# A nanobody interface with an Ig-like domain from Acanthochromis polyacanthus

The target is an Ig-like domain-containing protein from the fish Acanthochromis polyacanthus, and the sequence used here may represent a single domain of it.

Target sequence: AQVSDVHAQTMIGVEKITADLGENVSLPCKAPNNNKTITAVEWSRPDQDPDYVLFYQDGYIHPHNQHPSYQHRVDLQDKELRDGNFSLILKNVTKEDTGRYKCYVYETGKTIELISIIDLEVHGEFVLRVQFVCHSAM

The site comprises a strand surface carrying target E42, F55, Y104 and Y106, a short helical stretch at H64 and N65, and surrounding loops that include D49–Y52, Q57, D58, H62 and E107–I112. The binder is a nanobody of 113 residues.

Starting design: DVQLQASGGGSVQAGGSLRLSCVASQNLSDFAILGWYRQVPGSQRERVALIRRTLTGYAGSVEGRFTISRDNAKNSIYLQMNNLKPEDSAVYYCRATRGRSYWGQGTQVTVSS

This is the structural model for those sequences.
Amino acid sequence: AQVSDVHAQTMIGVEKITADLGENVSLPCKAPNNNKTITAVEWSRPDQDPDYVLFYQDGYIHPHNQHPSYQHRVDLQDKELRDGNFSLILKNVTKEDTGRYKCYVYETGKTIELISIIDLEVHGEFVLRVQFVCHSAM
Amino acid sequence: DVQLQASGGGSVQAGGSLRLSCVASQNLSDFAILGWYRQVPGSQRERVALIRRTLTGYAGSVEGRFTISRDNAKNSIYLQMNNLKPEDSAVYYCRATRGRSYWGQGTQVTVSS
């Protein structure tokens, strides 16, 4: 399993991101060259069925075939598709969000390009912040 | 329950052509996404071509050489592969999506130099 990822990583770097339960996370996807018009953006998880996380076209996220767990939890950083920043905003992460995410852009020349591969790991650790007031209480 | 039967693979010399076929057990007009994927041993499956409503698209490595098409009367999806290269050697899988995805069993393409 890991051998296949090494070959893909050489061509398109795999970025590892960690997040804590309940946080919002940004999964990066930035186009390297911008001399082609981008008409749609797709984020997918190949280990799920349906495997679509987000499909964005014509100013709107299309919910058809989106995996139900992502409904209302995903957004695109640049909704105007002009800055080349197609990063996914994933809200309120859960342990089930751990996995490999792929970002594809759709170009007017009928090319679909794989831009980014992200390995997201969601940690379930509970962190309690305790504020000690004994120093400042008088 | 949808069944997809892929065929048309084989061995061919570099520069040659093959046409892959995929026959569905149900009417393809209901499917929002149709596609072809390929996998080399030890690698992840990669997208080759798809039809999504009115969009047709190809991986950059095959654009201009491969053509995906559909024939609703024959419940079939095709991949015409021209100017084949050794790097195109893989097991090719068809896919059809209607809420969930259905996959063909795969057909081997081997391109020799």
């Amino acid at each position: 399993a890991q051998v296949s990822d090494v070959h893909a990583q050489t061509m398109i770097g795999v970025e590892k991101i960690t997040a804590d339960l309940g946080e919002n996370v940004s999964l990066p996807c930035k186009a390297p060259n911008n001399n082609k018009t981008i008409t749609a953006v797709e984020w997918s998880r190949p280990d799920q069925d349906p495997d679509y996380v987000l499909f964005y076209q014509d100013g709107y996220i299309h919910p058809h075939n989106q995996h139900p767990s992502y409904q209302h939890r995903v957004d695109l950083q640049d909704k105007e598709l002009r800055d080349g920043n197609f990063s996914l905003i994933l809200k309120n992460v859960t342990k089930e969000d751990t996995g490999r995410y792929k970002c594809y852009v759709y170009e007017t020349g009928k090319t679909i390009e794989l831009i980014s591969i992200i390995d997201l790991e969601v940690h379930g650790e509970f962190v309690l912040r305790v504020q000690f007031v004994c120093h400042s209480a008088m | 329950d949808v069944q997809l039967q892929a065929s048309g693979g084989g061995s061919v010399q570099a520069g040659g052509s093959l046409r892959l076929s995929c026959v569905a057990s149900q009417n393809l007009s209901d499917f929002a996404i149709l596609g072809w994927y390929r996998q080399v041993p030890g690698s992840q499956r990669e997208r080759v071509a798809l039809i999504r409503r009115t969009l047709t698209g190809y991986a950059g490595s095959v654009e201009g050489r491969f053509t995906i098409s559909r024939d609703n009367a024959k419940n079939s999806i095709y991949l015409q592969m021209n100017n084949l290269k050794p790097e195109d050697s893989a097991v090719y899988y068809c896919r059809a999506t209607r809420g969930r995805s259905y996959w063909g069993q795969g057909t081997q393409v081997t391109v020799s130099s």

Both chains are numbered sequentially, without an antibody numbering scheme. Every structure, gain and loss described here is calculated, not measured. Each trial makes substitutions in the binder and is compared with the reference, the best design up to that point.

## CDR contacts around the site

Trial 1 introduces L50→N + R95→L, which is predicted to be strongly damaging. In the reference, binder L50 in CDR2 rests against target I112, and binder R95 in CDR3 forms a salt bridge with target D51. The variant cannot be placed reliably on the target. Making a hydrophobic contact polar and removing a charge partner could each be costly, but their effects cannot be separated.

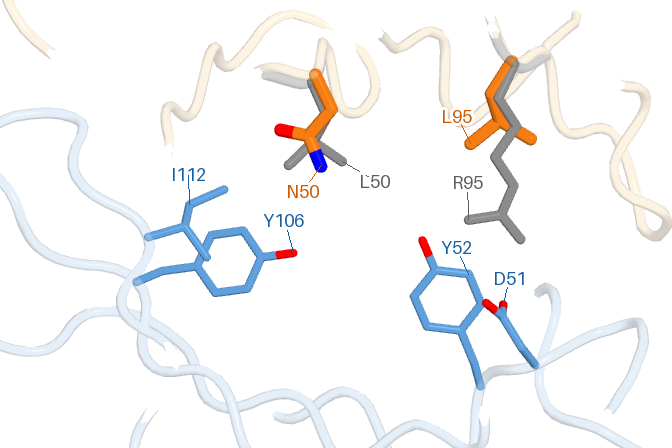
L50→N + R95→L laid onto the earlier pose near target D51, Y52, Y106 and I112, with old side chains gray, new ones orange and target residues blue. Throughout, dashed lines are the polar contacts of just the one model drawn; the text counts only contacts that most of the models share.

In trial 2, Y58→D + G99→S is also predicted to be severely damaging. Binder Y58 in CDR2 pairs its backbone with those of target K110 and I112, while the backbone of binder G99 in CDR3 hydrogen-bonds to target N65. No dependable pose emerges. Main-chain bonds could in principle survive both changes, so these contacts alone do not explain the result.

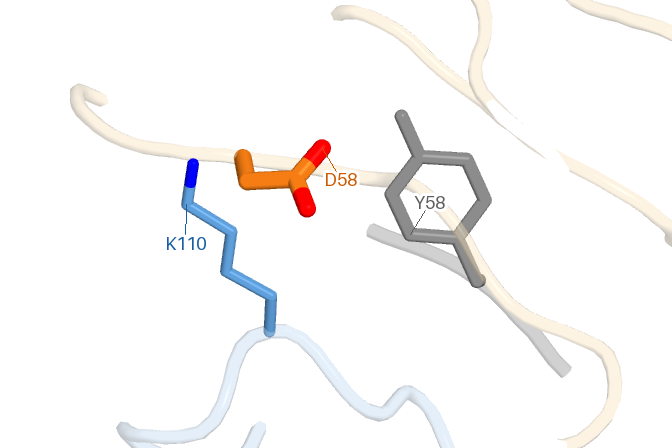
Y58→D laid onto the earlier pose beside target K110.

Trial 3 tests A32→H + R95→V, and the prediction is damaging. Binder A32 in CDR1 only grazes target H64 and N65, and the variant's placement is uncertain. As in trial 1, a hydrophobic residue replaces the arginine paired with target D51. This suggests that the charge matters, although the larger histidine may contribute.

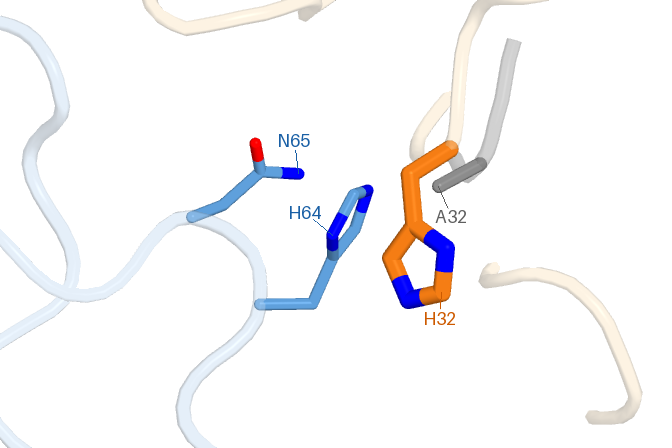
A32→H beside target H64 and N65.

## CDR2 along the target's Y104–I112 segment

The substitution in trial 4, A59→M, is predicted to be advantageous. The alanine in CDR2 scarcely reaches target I112, whereas methionine lies against both I112 and Y104 of the target. A longer, flexible nonpolar side chain plausibly covers this surface better. The gain comes despite the loss of a hydrogen bond from binder Q44 to target K102 and a salt bridge from binder R100 to target D49. The variant becomes the reference.

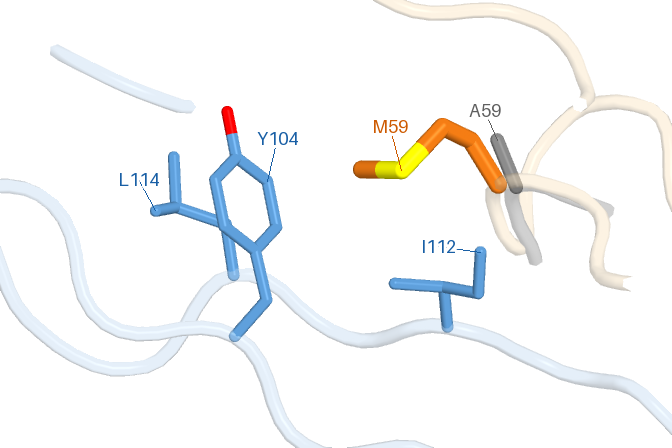
A59→M with target Y104, I112 and L114.

For T56→W, in trial 5, the predicted effect is strongly damaging. Binder T56 in CDR2 makes only marginal contact with target K110, and tryptophan settles against that lysine. The added contact does not account for the outcome, though a bulky ring may be hard to accommodate in this part of the loop. The reference keeps its threonine.

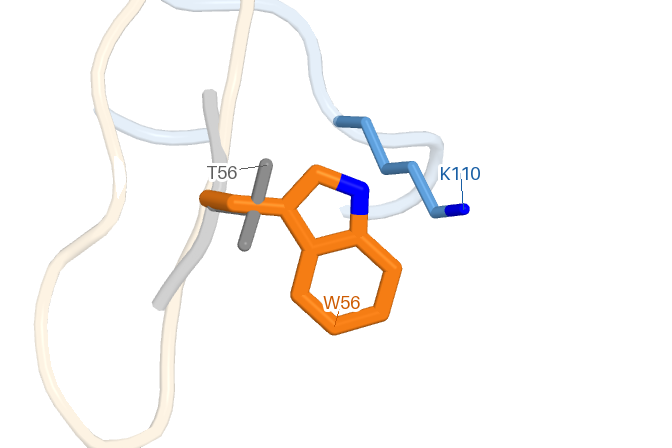
T56→W next to target K110.

## The H64–N65 helix and the aromatic face

Trial 6 combines R98→Y + G99→K in CDR3 and is predicted to be advantageous. Binder R98 hardly contacts target N65, whereas the tyrosine lies against target H64, a reasonable partner for an aromatic ring. At binder position 99, the backbone bond to target N65 gives way to a main-chain pairing with target H64.

The pose also shifts. Binder F31 gains a backbone hydrogen bond to target N65, binder I33 reaches target F55, and binder R52 bonds to target Q57. Meanwhile binder R47 and M59 leave target Y104, and binder L50 leaves target I112. The gain may reflect this whole rearrangement, and neither substitution can claim it alone. Both are carried forward.

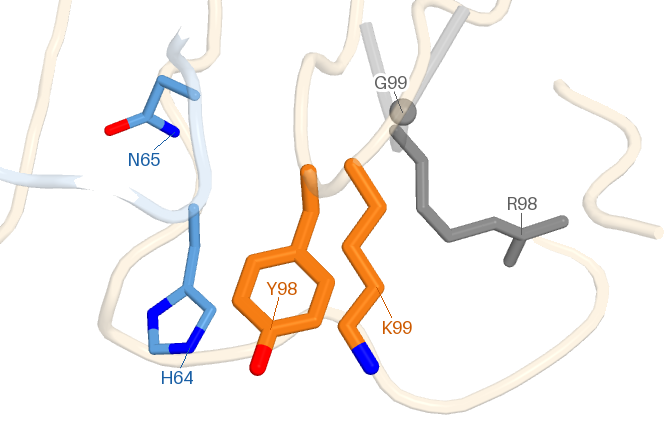
R98→Y + G99→K beside target H64 and N65.

With F31→Q + L50→W, trial 7 is predicted to be severely damaging. Binder F31 in CDR1 supplies the backbone bond to target N65, and binder L50 now sits against target Y106. The variant has no well-defined pose. Tryptophan may crowd the aromatic face, but the loss of the CDR1 ring could also be responsible.

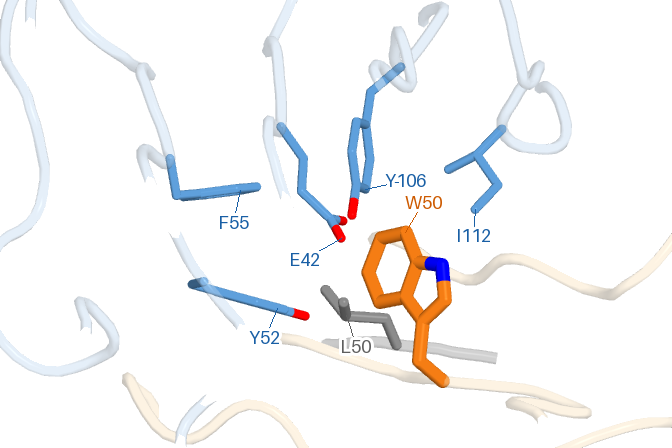
L50→W among target E42, Y52, F55, Y106 and I112.

Trial 8 makes L50→F alone, with a strongly damaging predicted effect. Phenylalanine keeps the contact with target Y106 and adds target I112. Elsewhere, binder F31 gains target H64 and binder S101 a backbone bond to target D49, but binder I33 loses target F55, and binder R52 loses its hydrogen bonds to target Q57 and H62. The ring seems to improve its own packing at its neighbours' expense. Together with the asparagine and tryptophan variants, this suggests that the position suits a medium-sized aliphatic residue.

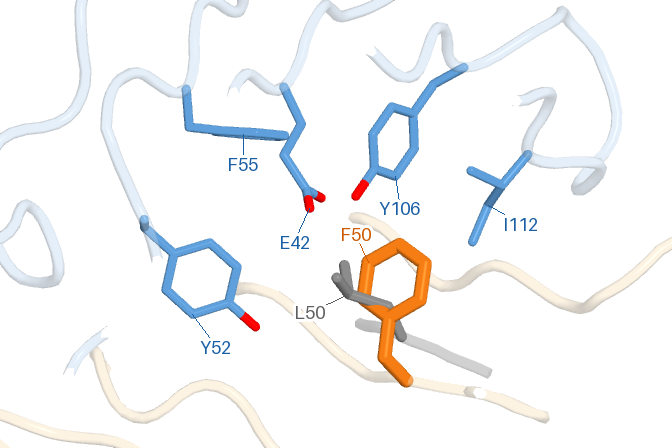
L50→F with target E42, Y52, F55, Y106 and I112.

L55→R, the substitution in trial 9, is likewise predicted to be highly damaging. Binder L55 in CDR2 nestles among target A40, F55, Q57 and Y106, and with arginine the complex cannot be modelled reliably. A long, charged side chain is probably ill suited to this largely nonpolar patch. The reference remains that of trial 6.

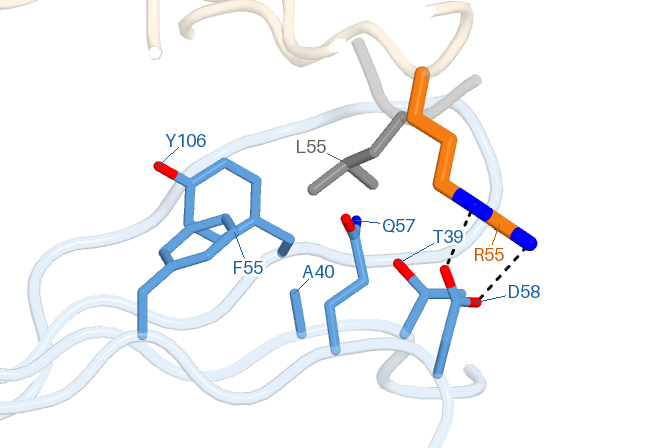
L55→R amid target T39, A40, F55, Q57, D58 and Y106.

## CDR3 and CDR1 around target H62–N65

In trial 10, R100→G is predicted to be advantageous. Binder R100 in CDR3 by now only brushes target P50, and the glycine is similarly peripheral to target H64. The new interactions arise in CDR2: binder R52 makes a backbone hydrogen bond to target Q57, binder R53 a salt bridge with target D58, and binder T54 a backbone bond to target T108. Binder Y58 gives up its packing against target K110. Removing a little-used side chain and freeing the backbone may let the whole binder seat better. This design becomes the reference.

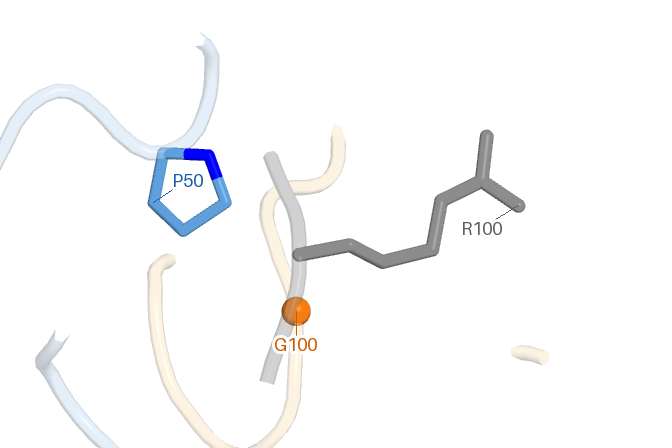
R100→G near target P50.

Trial 11 makes Y98→G + K99→R, a pair predicted to be strongly damaging. In the reference, binder Y98 lies against target H62 and H64, and binder K99 both touches H64 and pairs with its backbone. The variant finds no trustworthy placement. Removing the ring is the more drastic chemical change, since arginine preserves the positive charge, but this trial does not distinguish the two.

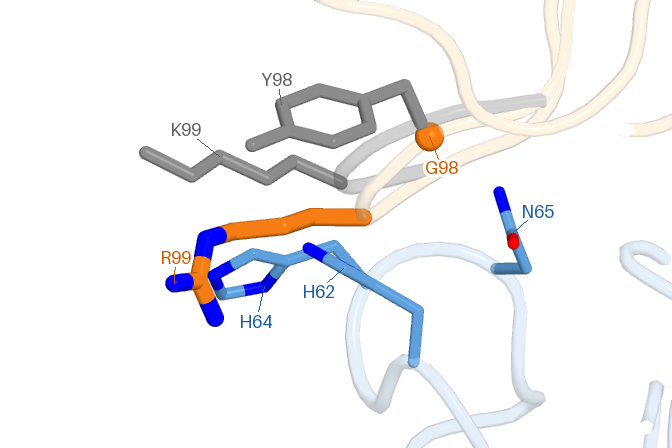
Y98→G + K99→R laid onto the earlier pose at target H62, H64 and N65.

A severely damaging effect is predicted for F31→N + R52→G in trial 12. Binder F31 contacts target H62 and bonds through its backbone to target N65, whereas asparagine merely grazes N65. Binder R52 lies against target F55 and hydrogen-bonds to target Q57 and N65, while glycine holds no stable contact. The bonds from binder R47, R53 and T54 to target Y106, D58 and T108, respectively, also disappear. New packing at target P46, Y104 and I112 apparently fails to compensate.

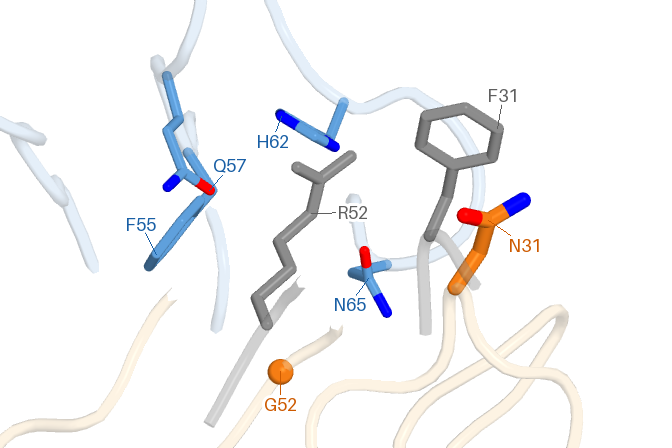
F31→N + R52→G with target F55, Q57, H62 and N65.

Trial 13, I33→T in CDR1, is predicted to be damaging. The isoleucine touches target Y52, F55 and N65. Threonine retains Y52 and hydrogen-bonds to N65, but no longer reaches F55. Binder R52 and T97 lose their own bonds to target N65, and T97 also leaves target P50. The smaller, polar residue thus seems to sacrifice hydrophobic contact for bonds that only replace those of its neighbours.

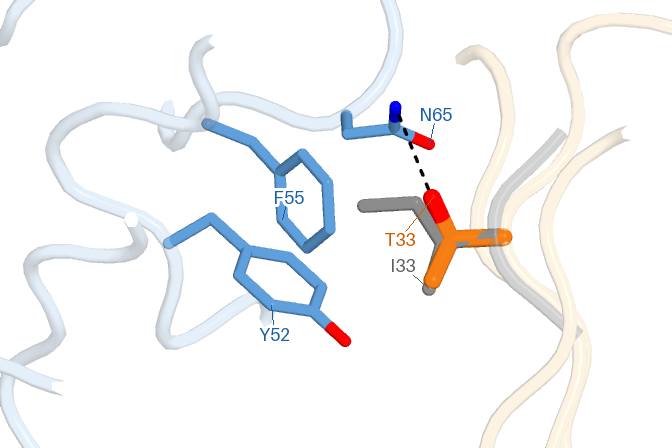
I33→T beside target Y52, F55 and N65.

## The T108–I112 loop and the central polar contacts

In trial 14, T56→S + Y58→D is predicted to be highly damaging. Binder T56 now hydrogen-bonds to target T108 and G109, while binder Y58 rests on target G109 and pairs with the backbone of target K110 and I112. The variant's pose is unresolved. Aspartate at binder position 58 was also present in trial 2, which suggests that it unsettles this backbone pairing, although it is never tested alone.

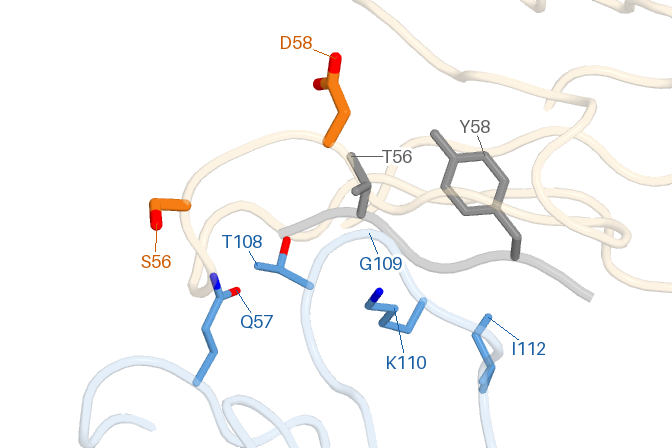
T56→S + Y58→D laid onto the earlier pose by target Q57, T108, G109, K110 and I112.

Trial 15 restores the starting residue with Y98→R, and the predicted result is strongly damaging. The tyrosine's contacts with target H62 and H64 are replaced by a glancing approach to target N65, and the pose shifts. Binder Q44, R47 and L50 regain their starting partners, target K102, Y104 and I112, while binder F31 loses its bond to target N65 and binder I33 leaves target F55. This single change isolates the tyrosine's value in the reference and suggests that its ring stabilizes the orientation reached in trial 6.

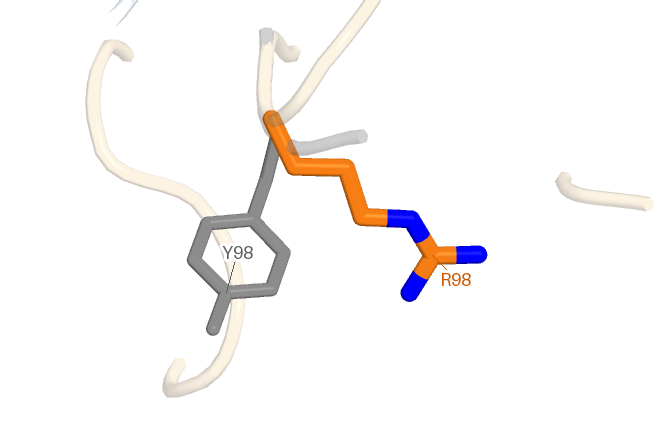
Y98→R with the earlier binder laid onto the new pose and no target residue near enough to be drawn.

The substitutions of trial 16, R52→G + T56→P, are predicted to be severely damaging. Glycine again abandons target F55, Q57 and N65. Proline, which lacks a backbone NH, keeps none of the threonine's bonds to target T108 and G109 and only skims target K110. Binder R47 exchanges target Y106 and I112 for D51 and Y104, and binder F31 loses its bond to target N65. Either substitution could plausibly loosen CDR2.

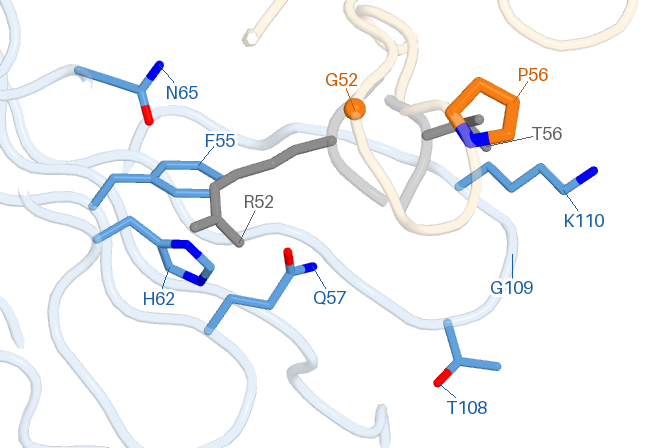
R52→G + T56→P with target F55, Q57, H62, N65, T108, G109 and K110.

Trial 17 pairs R52→H + G57→S and is predicted to be strongly damaging. Histidine preserves the interactions with target F55 and Q57 and touches target H62, but misses target N65. Binder G57 in CDR2 has only faint contacts, whereas serine meets target Y106 and I112 and bonds to the backbone of target E107. However, binder L55 withdraws from target A40 and F55, and binder T56 loses a bond to target G109. Either the shorter reach of histidine or the added bulk of serine may disturb the loop.

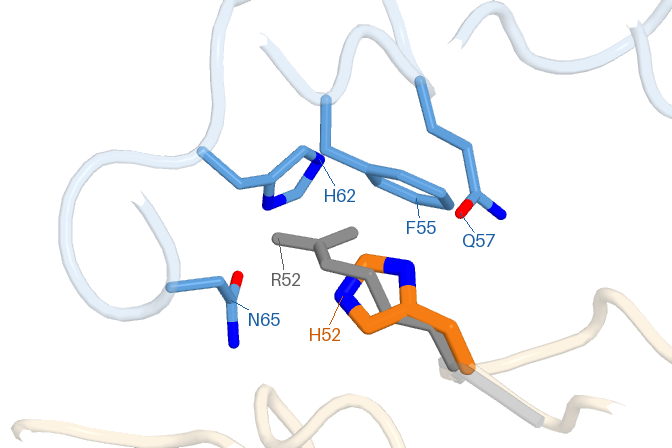
R52→H beside target F55, Q57, H62 and N65.

## The interface as a whole

The best design is that of trial 10, carrying A59→M + R98→Y + G99→K + R100→G. It is predicted to be far better than the starting design, and its interface is modelled with confidence.

Final design: DVQLQASGGGSVQAGGSLRLSCVASQNLSDFAILGWYRQVPGSQRERVALIRRTLTGYMGSVEGRFTISRDNAKNSIYLQMNNLKPEDSAVYYCRATYKGSYWGQGTQVTVSS

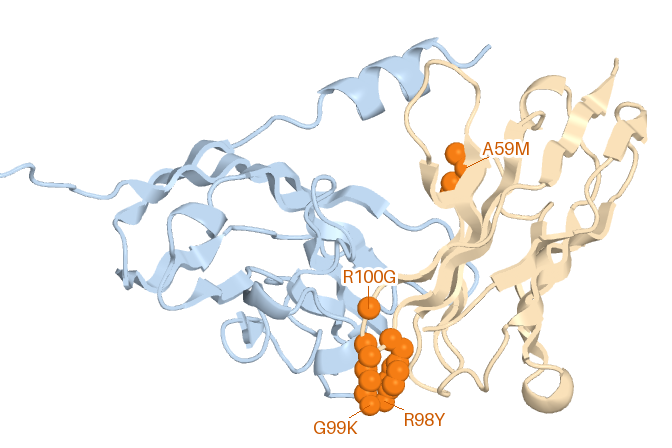
The final complex, with the target pale blue, the binder pale orange and side chains that differ from the start shown as orange spheres.

The predictions favor aliphatic residues at binder positions 33, 50 and 55, over the target's aromatic face of Y52, F55 and Y106. They favor tyrosine at binder position 98 against target H62 and H64, and glycine at 100. Binder M59 and K99 belong to the favored design, though methionine's benefit was seen before the pose shifted and lysine was never tested alone.

Around this core, the models support binder F31 at target H62 and N65, binder R52 spanning target F55, Q57 and N65, and binder T56 and Y58 bonded along the target's T108–I112 backbone. Binder arginines 47, 53 and 95 meet the target's acidic E42, D58 and D49/D51, respectively. Much of this support comes from paired substitutions or from contacts alone, so it is less certain.

The changes to avoid are a ring at binder position 50, tryptophan at 56, arginine at 55 or 98, and threonine at 33. On this target, the predictions seldom reward a new local contact that displaces the contacts around it.